Side-chain requirements of a minibinder for Bacillus cereus chorismate mutase

The site examined on chorismate mutase from Bacillus cereus posed a problem of mixed chemistry. Acidic and basic side chains lay among a few hydrophobic ones, spread over helices and loops. A binder had to cover the nonpolar groups without stranding a charge or leaving a buried backbone group unpaired. Every structure and binding effect described here was computed, and none was measured.

Target sequence: MDNLQVLRKKVTELDKKILHILNKRGQLVQKIGAEKNKLDLKICDLEREKELLAELKLSNEGPYSSQMIEGIFENIFKCSKELQMRHDTTY

Starting 92-residue minibinder: MSAKEKRRTAKRLFRNILKAYARRHGVTFSDMQYFFMIQNVYHGIKDKVGLDGALEILQRAAAASPEEQDRAVKEAIEEARELYPSYGFPPV

Each candidate was made from, and compared with, the best design so far, termed the parent. All edits were to the binder, and residues of the enzyme are marked "target" throughout.

(1) F36Q + Y42D was a far poorer predicted binder than the starting design. In the parent's second helix, F36 lay against target C44 and K81, while Y42 covered and hydrogen-bonded to target D40. The candidate could not be placed reliably on the target. An aspartate facing target D40 may have been repelled, although the loss of the F36 ring could also have contributed.

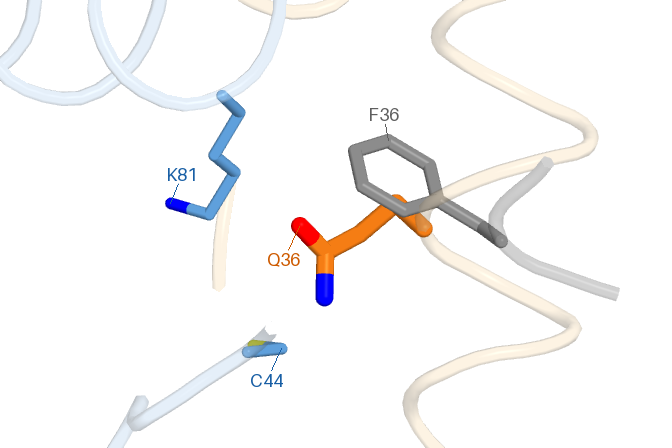
F36Q beside target C44 and K81, with the old side chain in gray, the new one in orange and target residues in blue. Here and below, any dashes link polar atoms that lie close in one sampled model; the description keeps to bonds found in a majority of the models.

(2) The calculation strongly disfavored K4G + Q39Y. K4, in the first helix, had only grazed target T89 and T90, whereas Q39, in the second, rested on target K42 and I43 and hydrogen-bonded to the backbone of the latter. No dependable complex emerged. Tyrosine was possibly too bulky to reproduce that bond, and glycine may have loosened the helix.

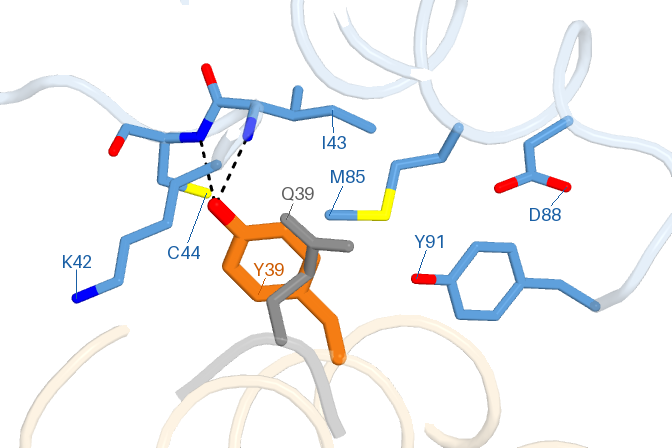
Q39Y with target K42, I43, C44 and D88.

(3) F35H + Y84F was predicted to impair binding severely. F35, in the second helix, had occupied a hydrophobic patch formed by target I43, C44, M85 and Y91, and the loop residue Y84 had met target C44 and L46. The binding mode became uncertain. A polar imidazole seemed ill suited to the patch, but its effect could not be separated from removal of the Y84 hydroxyl.

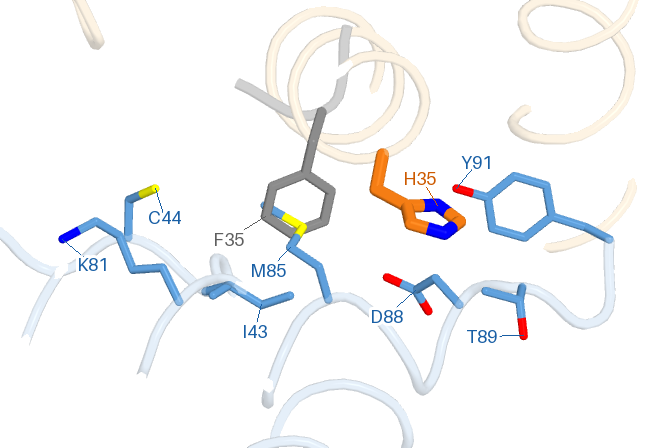
F35H among target I43, C44, M85 and Y91.

(4) R15K + F35L was expected to hurt. Lysine at position 15, in the first helix, preserved arginine's packing and backbone hydrogen bond with target Y91. L35 reached target M85 and T89 but relinquished target I43, C44 and Y91, and K11 lost its hold on target T90. The pattern suggested, without isolating the cause, that leucine spanned the patch less well than an aromatic ring.

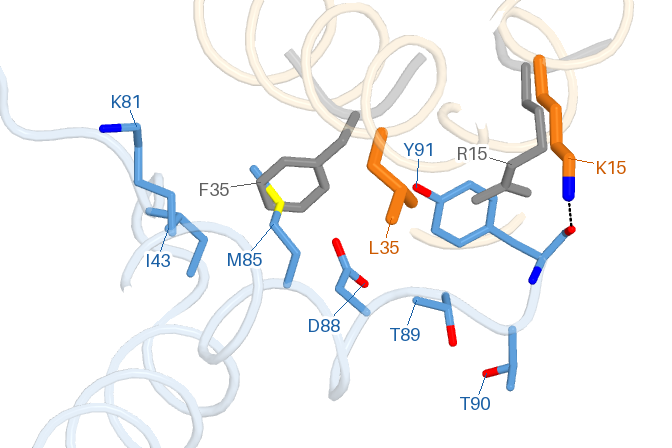
F35L + R15K near target I43, M85, T89 and Y91.

(5) The single edit R7N was predicted to be deleterious. From the first helix, R7 had formed a salt bridge with target D40 and a hydrogen bond to the backbone of target N37. Asparagine managed only a hydrogen bond to target D40, and nearby K11 lost its salt bridge to target D88. Arginine's length and charge probably helped to hold this helix in position.

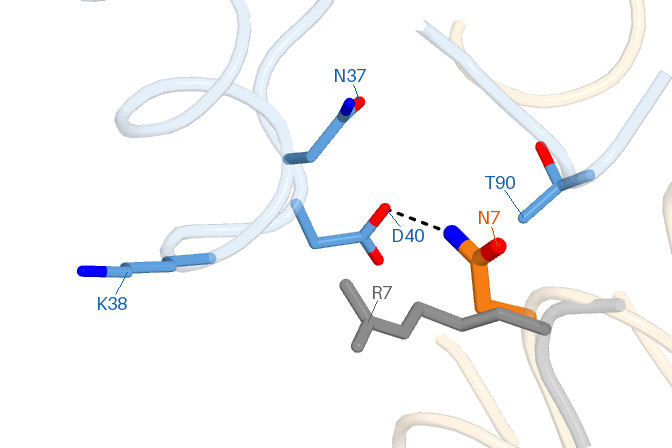
R7N beside target N37, D40 and T90.

(6) K4E + M32E proved a much poorer predicted binder. E4 made no persistent contact. In the second helix, M32 had lain across target K81, E82 and M85, but glutamate retained only target M85, and the salt bridge from K11 to target D88 disappeared. Both edits made the binder more negative near acidic parts of the target, which may explain the loss.

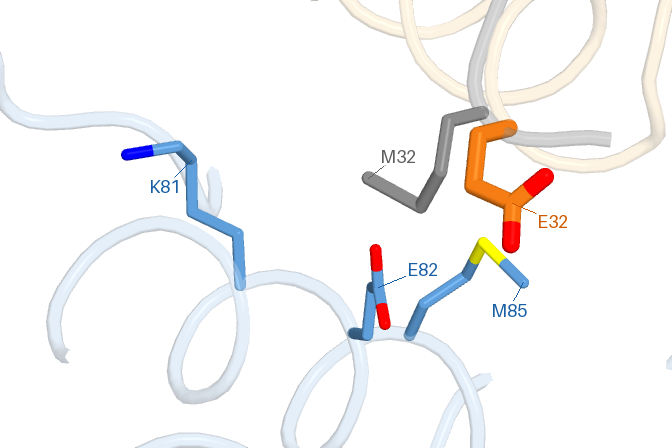
M32E with target K81, E82 and M85.

(7) For I38Y + Q39I, the calculation indicated a large impairment. I38, in the second helix, had been in marginal contact with target Y91, and Q39 had bonded to the target I43 backbone. The candidate had no well-defined placement. An isoleucine side chain could not supply that hydrogen bond, and the larger Y38 may have crowded the interface.

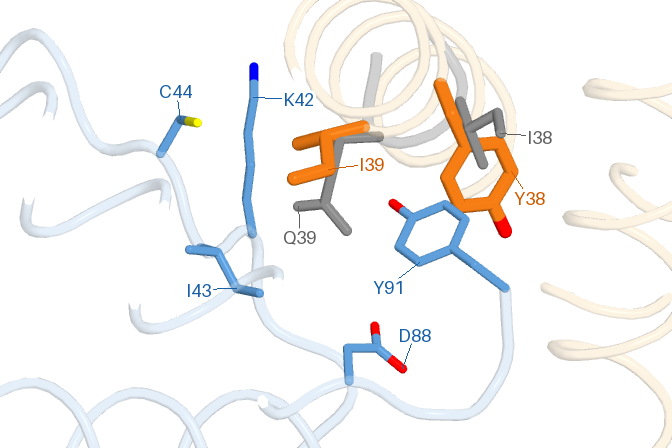
Q39I + I38Y near target K42, I43 and Y91.

(8) Q39D + K46R was disfavored by the calculation. D39 hydrogen-bonded to the backbone of target I43 and C44 and also to target Y91. R46, in the second helix, kept the salt bridge to target D40 but lost lysine's bond to its backbone, while R7 lost its bond to target N37. The gains at position 39 may have been outweighed by these losses, so the pair left the merit of aspartate unresolved.

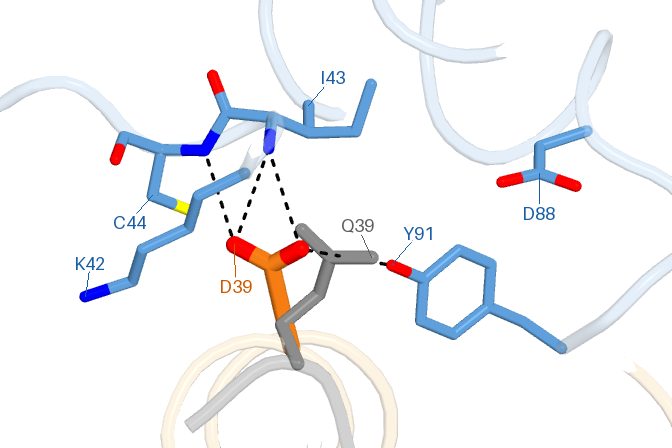
Q39D with target K42, I43, C44 and Y91.

(9) F36L + L83D was predicted to improve binding. L36 only brushed target C44 and K81, where phenylalanine had packed, and D83, in the fourth helix, remained against target L46. Elsewhere, S86 gained hydrogen bonds to target K78. The smaller residue at position 36 may have let this region settle differently, but neither edit could be credited alone. This candidate became the parent.

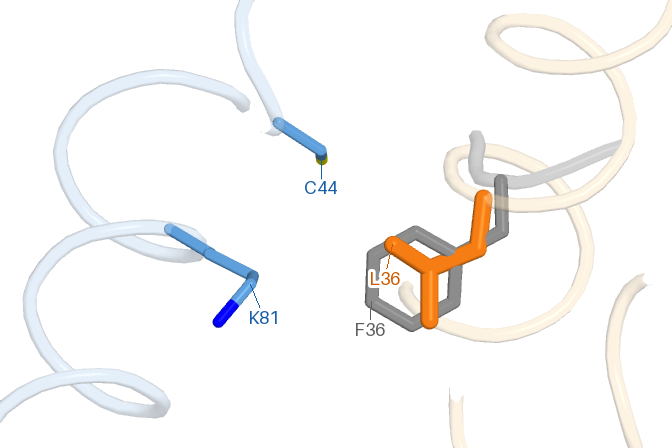
F36L beside target C44 and K81.

(10) Q39E gave a better predicted binder and was carried forward. Glutamate kept the hydrogen bond to the target I43 backbone, despite lying near the like charge of target D88. New packing joined K4 to target T89, R8 to target T90 and I38 to target Y91, although R15 and D31 each lost a hydrogen bond involving target Y91. A carboxylate is a strong acceptor for backbone NH groups, which plausibly outweighed the repulsion.

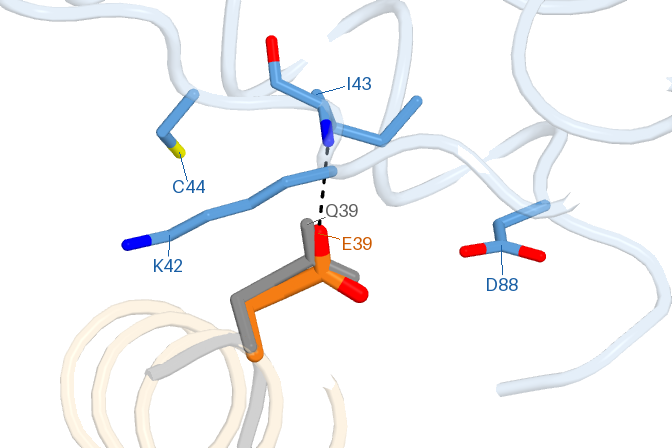
Q39E with target K42, I43, C44 and D88.

(11) R15H + K46Y was expected to hurt substantially. H15 gave up arginine's contacts with target Y91. Y46 still touched target D40, but without the salt bridge or backbone hydrogen bond that lysine had provided. Leaving this aspartate with one fewer positive partner was a plausible cause, though the two edits were confounded.

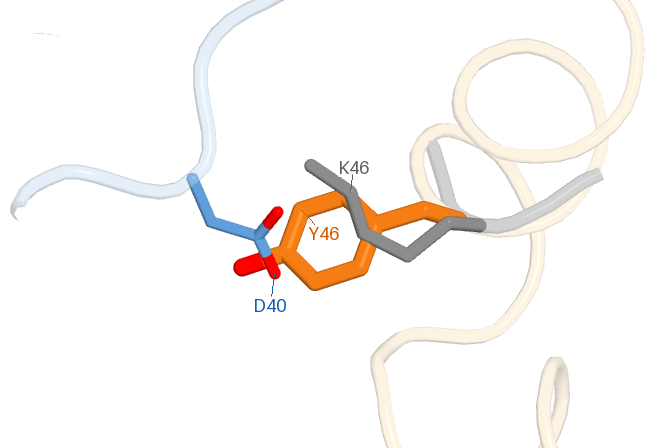
K46Y beside target D40.

(12) The calculation disfavored R7Y. Tyrosine retained the bond to the target N37 backbone and the packing on target D40, but lost the salt bridge and the contact with target T90. K4 also withdrew from target T89 and T90. Since asparagine and tyrosine were both inferior here, hydrogen bonding and bulk apparently did not substitute for arginine's charge.

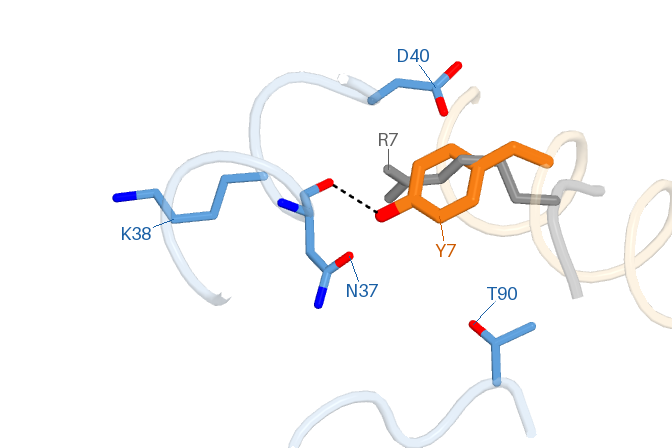
R7Y with target N37, D40 and T90.

(13) I38F + K46Q was predicted to be highly deleterious. F38 did not maintain isoleucine's contact with target Y91, and Q46 offered target D40 a neutral hydrogen bond in place of a salt bridge. R7 lost contacts with target N37 and D40 and engaged target D88 and T90. This shift suggested a weakened hold on the loop containing target D40, to which either edit could have contributed.

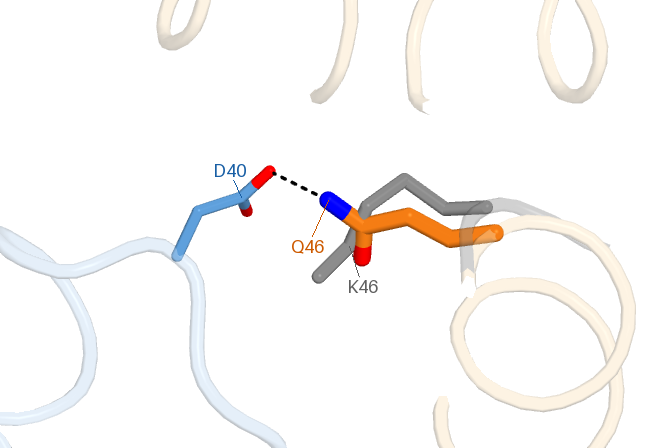
K46Q beside target D40.

(14) E39Q + D83H was a poorer predicted binder. Q39 regained its packing on target K42 and kept the target I43 backbone bond, while H83 still met target L46. K4 lost its packing on target T89, and Y84 left target K81. The outcome agreed with the earlier preference for glutamate at position 39, but did not reveal what histidine itself contributed.

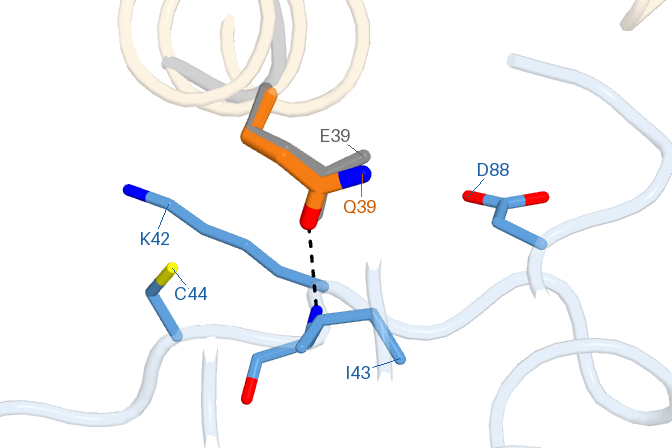
E39Q near target K42, I43, C44 and D88.

(15) R7E + R15E was predicted to impair binding greatly. The two arginines had engaged target N37, D40, T90 and Y91, and with both charges reversed no credible arrangement was found. E7 would have faced its former salt-bridge partner, target D40, making repulsion a likely factor.

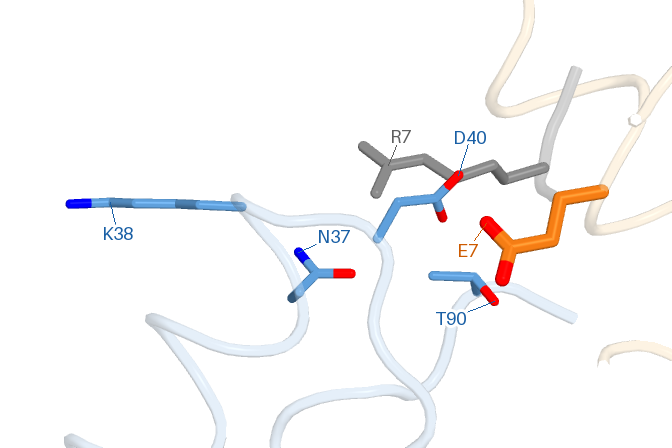
R7E with target N37, D40 and T90.

(16) R15I + L36V was predicted to be beneficial. I15 had no lasting contact with the target, and V36 merely skimmed target C44. However, K11 now packed against target Y91, F35 gained contact with target C44, and E39 added a hydrogen bond to the target C44 backbone. Some contacts were lost, including that of M32 with target M85. The smaller side chains may together have let their neighbors seat more closely, and R15 was evidently dispensable in this setting. Both edits passed into the parent.

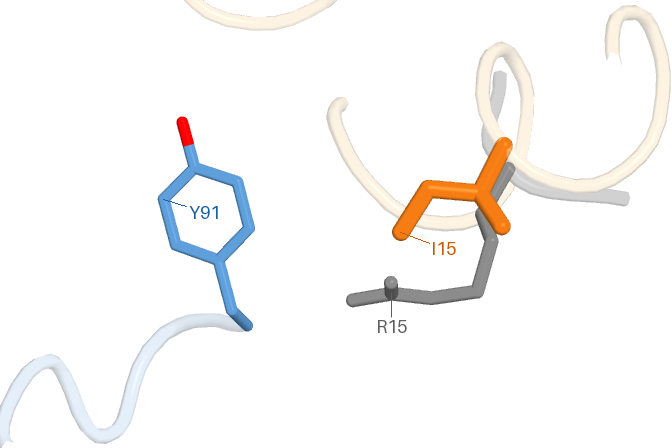
R15I near target Y91.

(17) The calculation weighed heavily against N40Q + Y87F. In the second helix, N40 had hydrogen-bonded to target K42, whereas the longer glutamine found no stable partner. The loop residue F87 still lay on target K78 and K81 but lacked the hydroxyl for a bond to the latter. Each conservative edit thus removed a hydrogen bond to a lysine, and R8 and K11 also lost contacts with target T90.

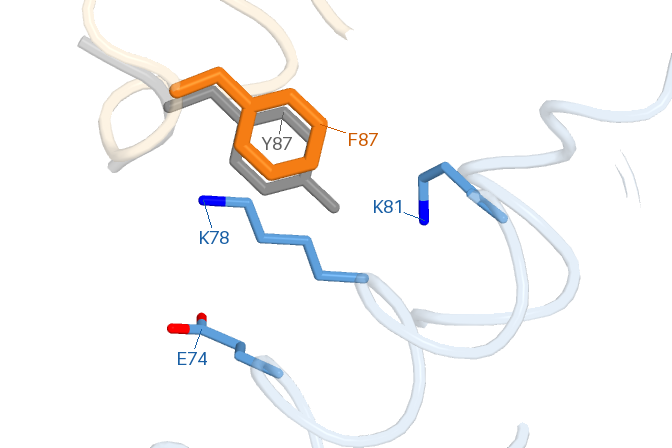
Y87F with target E74, K78 and K81.

(18) I38P + K46M was a far poorer predicted binder. In the parent, I38 packed against target Y91 and K46 paired with target D40, but the candidate yielded no trustworthy complex. Proline probably disrupted the second helix, and methionine lacked lysine's charge and hydrogen-bond donors. Either defect might have sufficed.

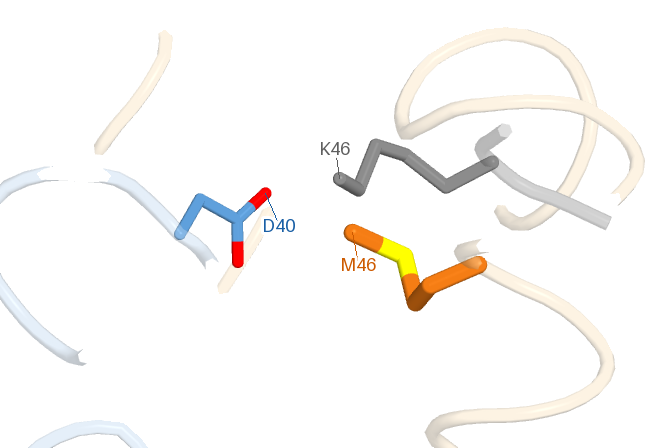
K46M beside target D40, with the variant superimposed on the earlier design's pose.

The best design overall was candidate 16, which differed from the start by R15I + F36V + Q39E + L83D. It was a far better predicted binder than the starting design, and its interface was modelled with confidence.

Final sequence: MSAKEKRRTAKRLFINILKAYARRHGVTFSDMQYFVMIENVYHGIKDKVGLDGALEILQRAAAASPEEQDRAVKEAIEEAREDYPSYGFPPV

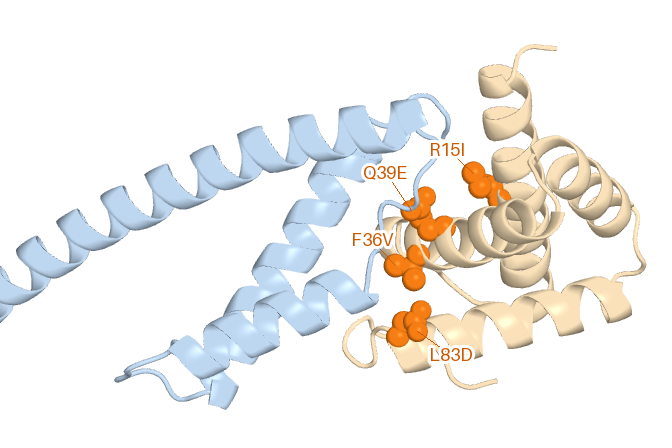
The whole final complex, with the target in pale blue, the binder in pale orange and side chains that differ from the start as orange spheres.

Taken together, the predictions favored a binder that met the target's acidic loop residues with long, positive side chains. R7 and K46 converged on target D40, supported by Y42 and H43, while K11 paired with target D88. The single edits supported arginine at position 7 and a preference for glutamate over glutamine at position 39, where the carboxylate finally bonded to the backbone of target I43 and C44. Evidence for the remaining positions came from paired edits and was less decisive. It favored phenylalanine at 35 over the target's hydrophobic patch, methionine at 32, isoleucine at 38 against target Y91, and hydrogen bonds from N40 and Y87 to target K42 and K81. Smaller aliphatic residues at 15 and 36 and aspartate at 83 accompanied predicted gains. The calculations argued against neutral or acidic replacements facing target D40, histidine or leucine at 35, aromatic residues or proline at 38, and hydrophobic or bulky residues at 39. Even arginine at 46 occurred only in a disfavored pair, so the predictions favored retaining lysine there.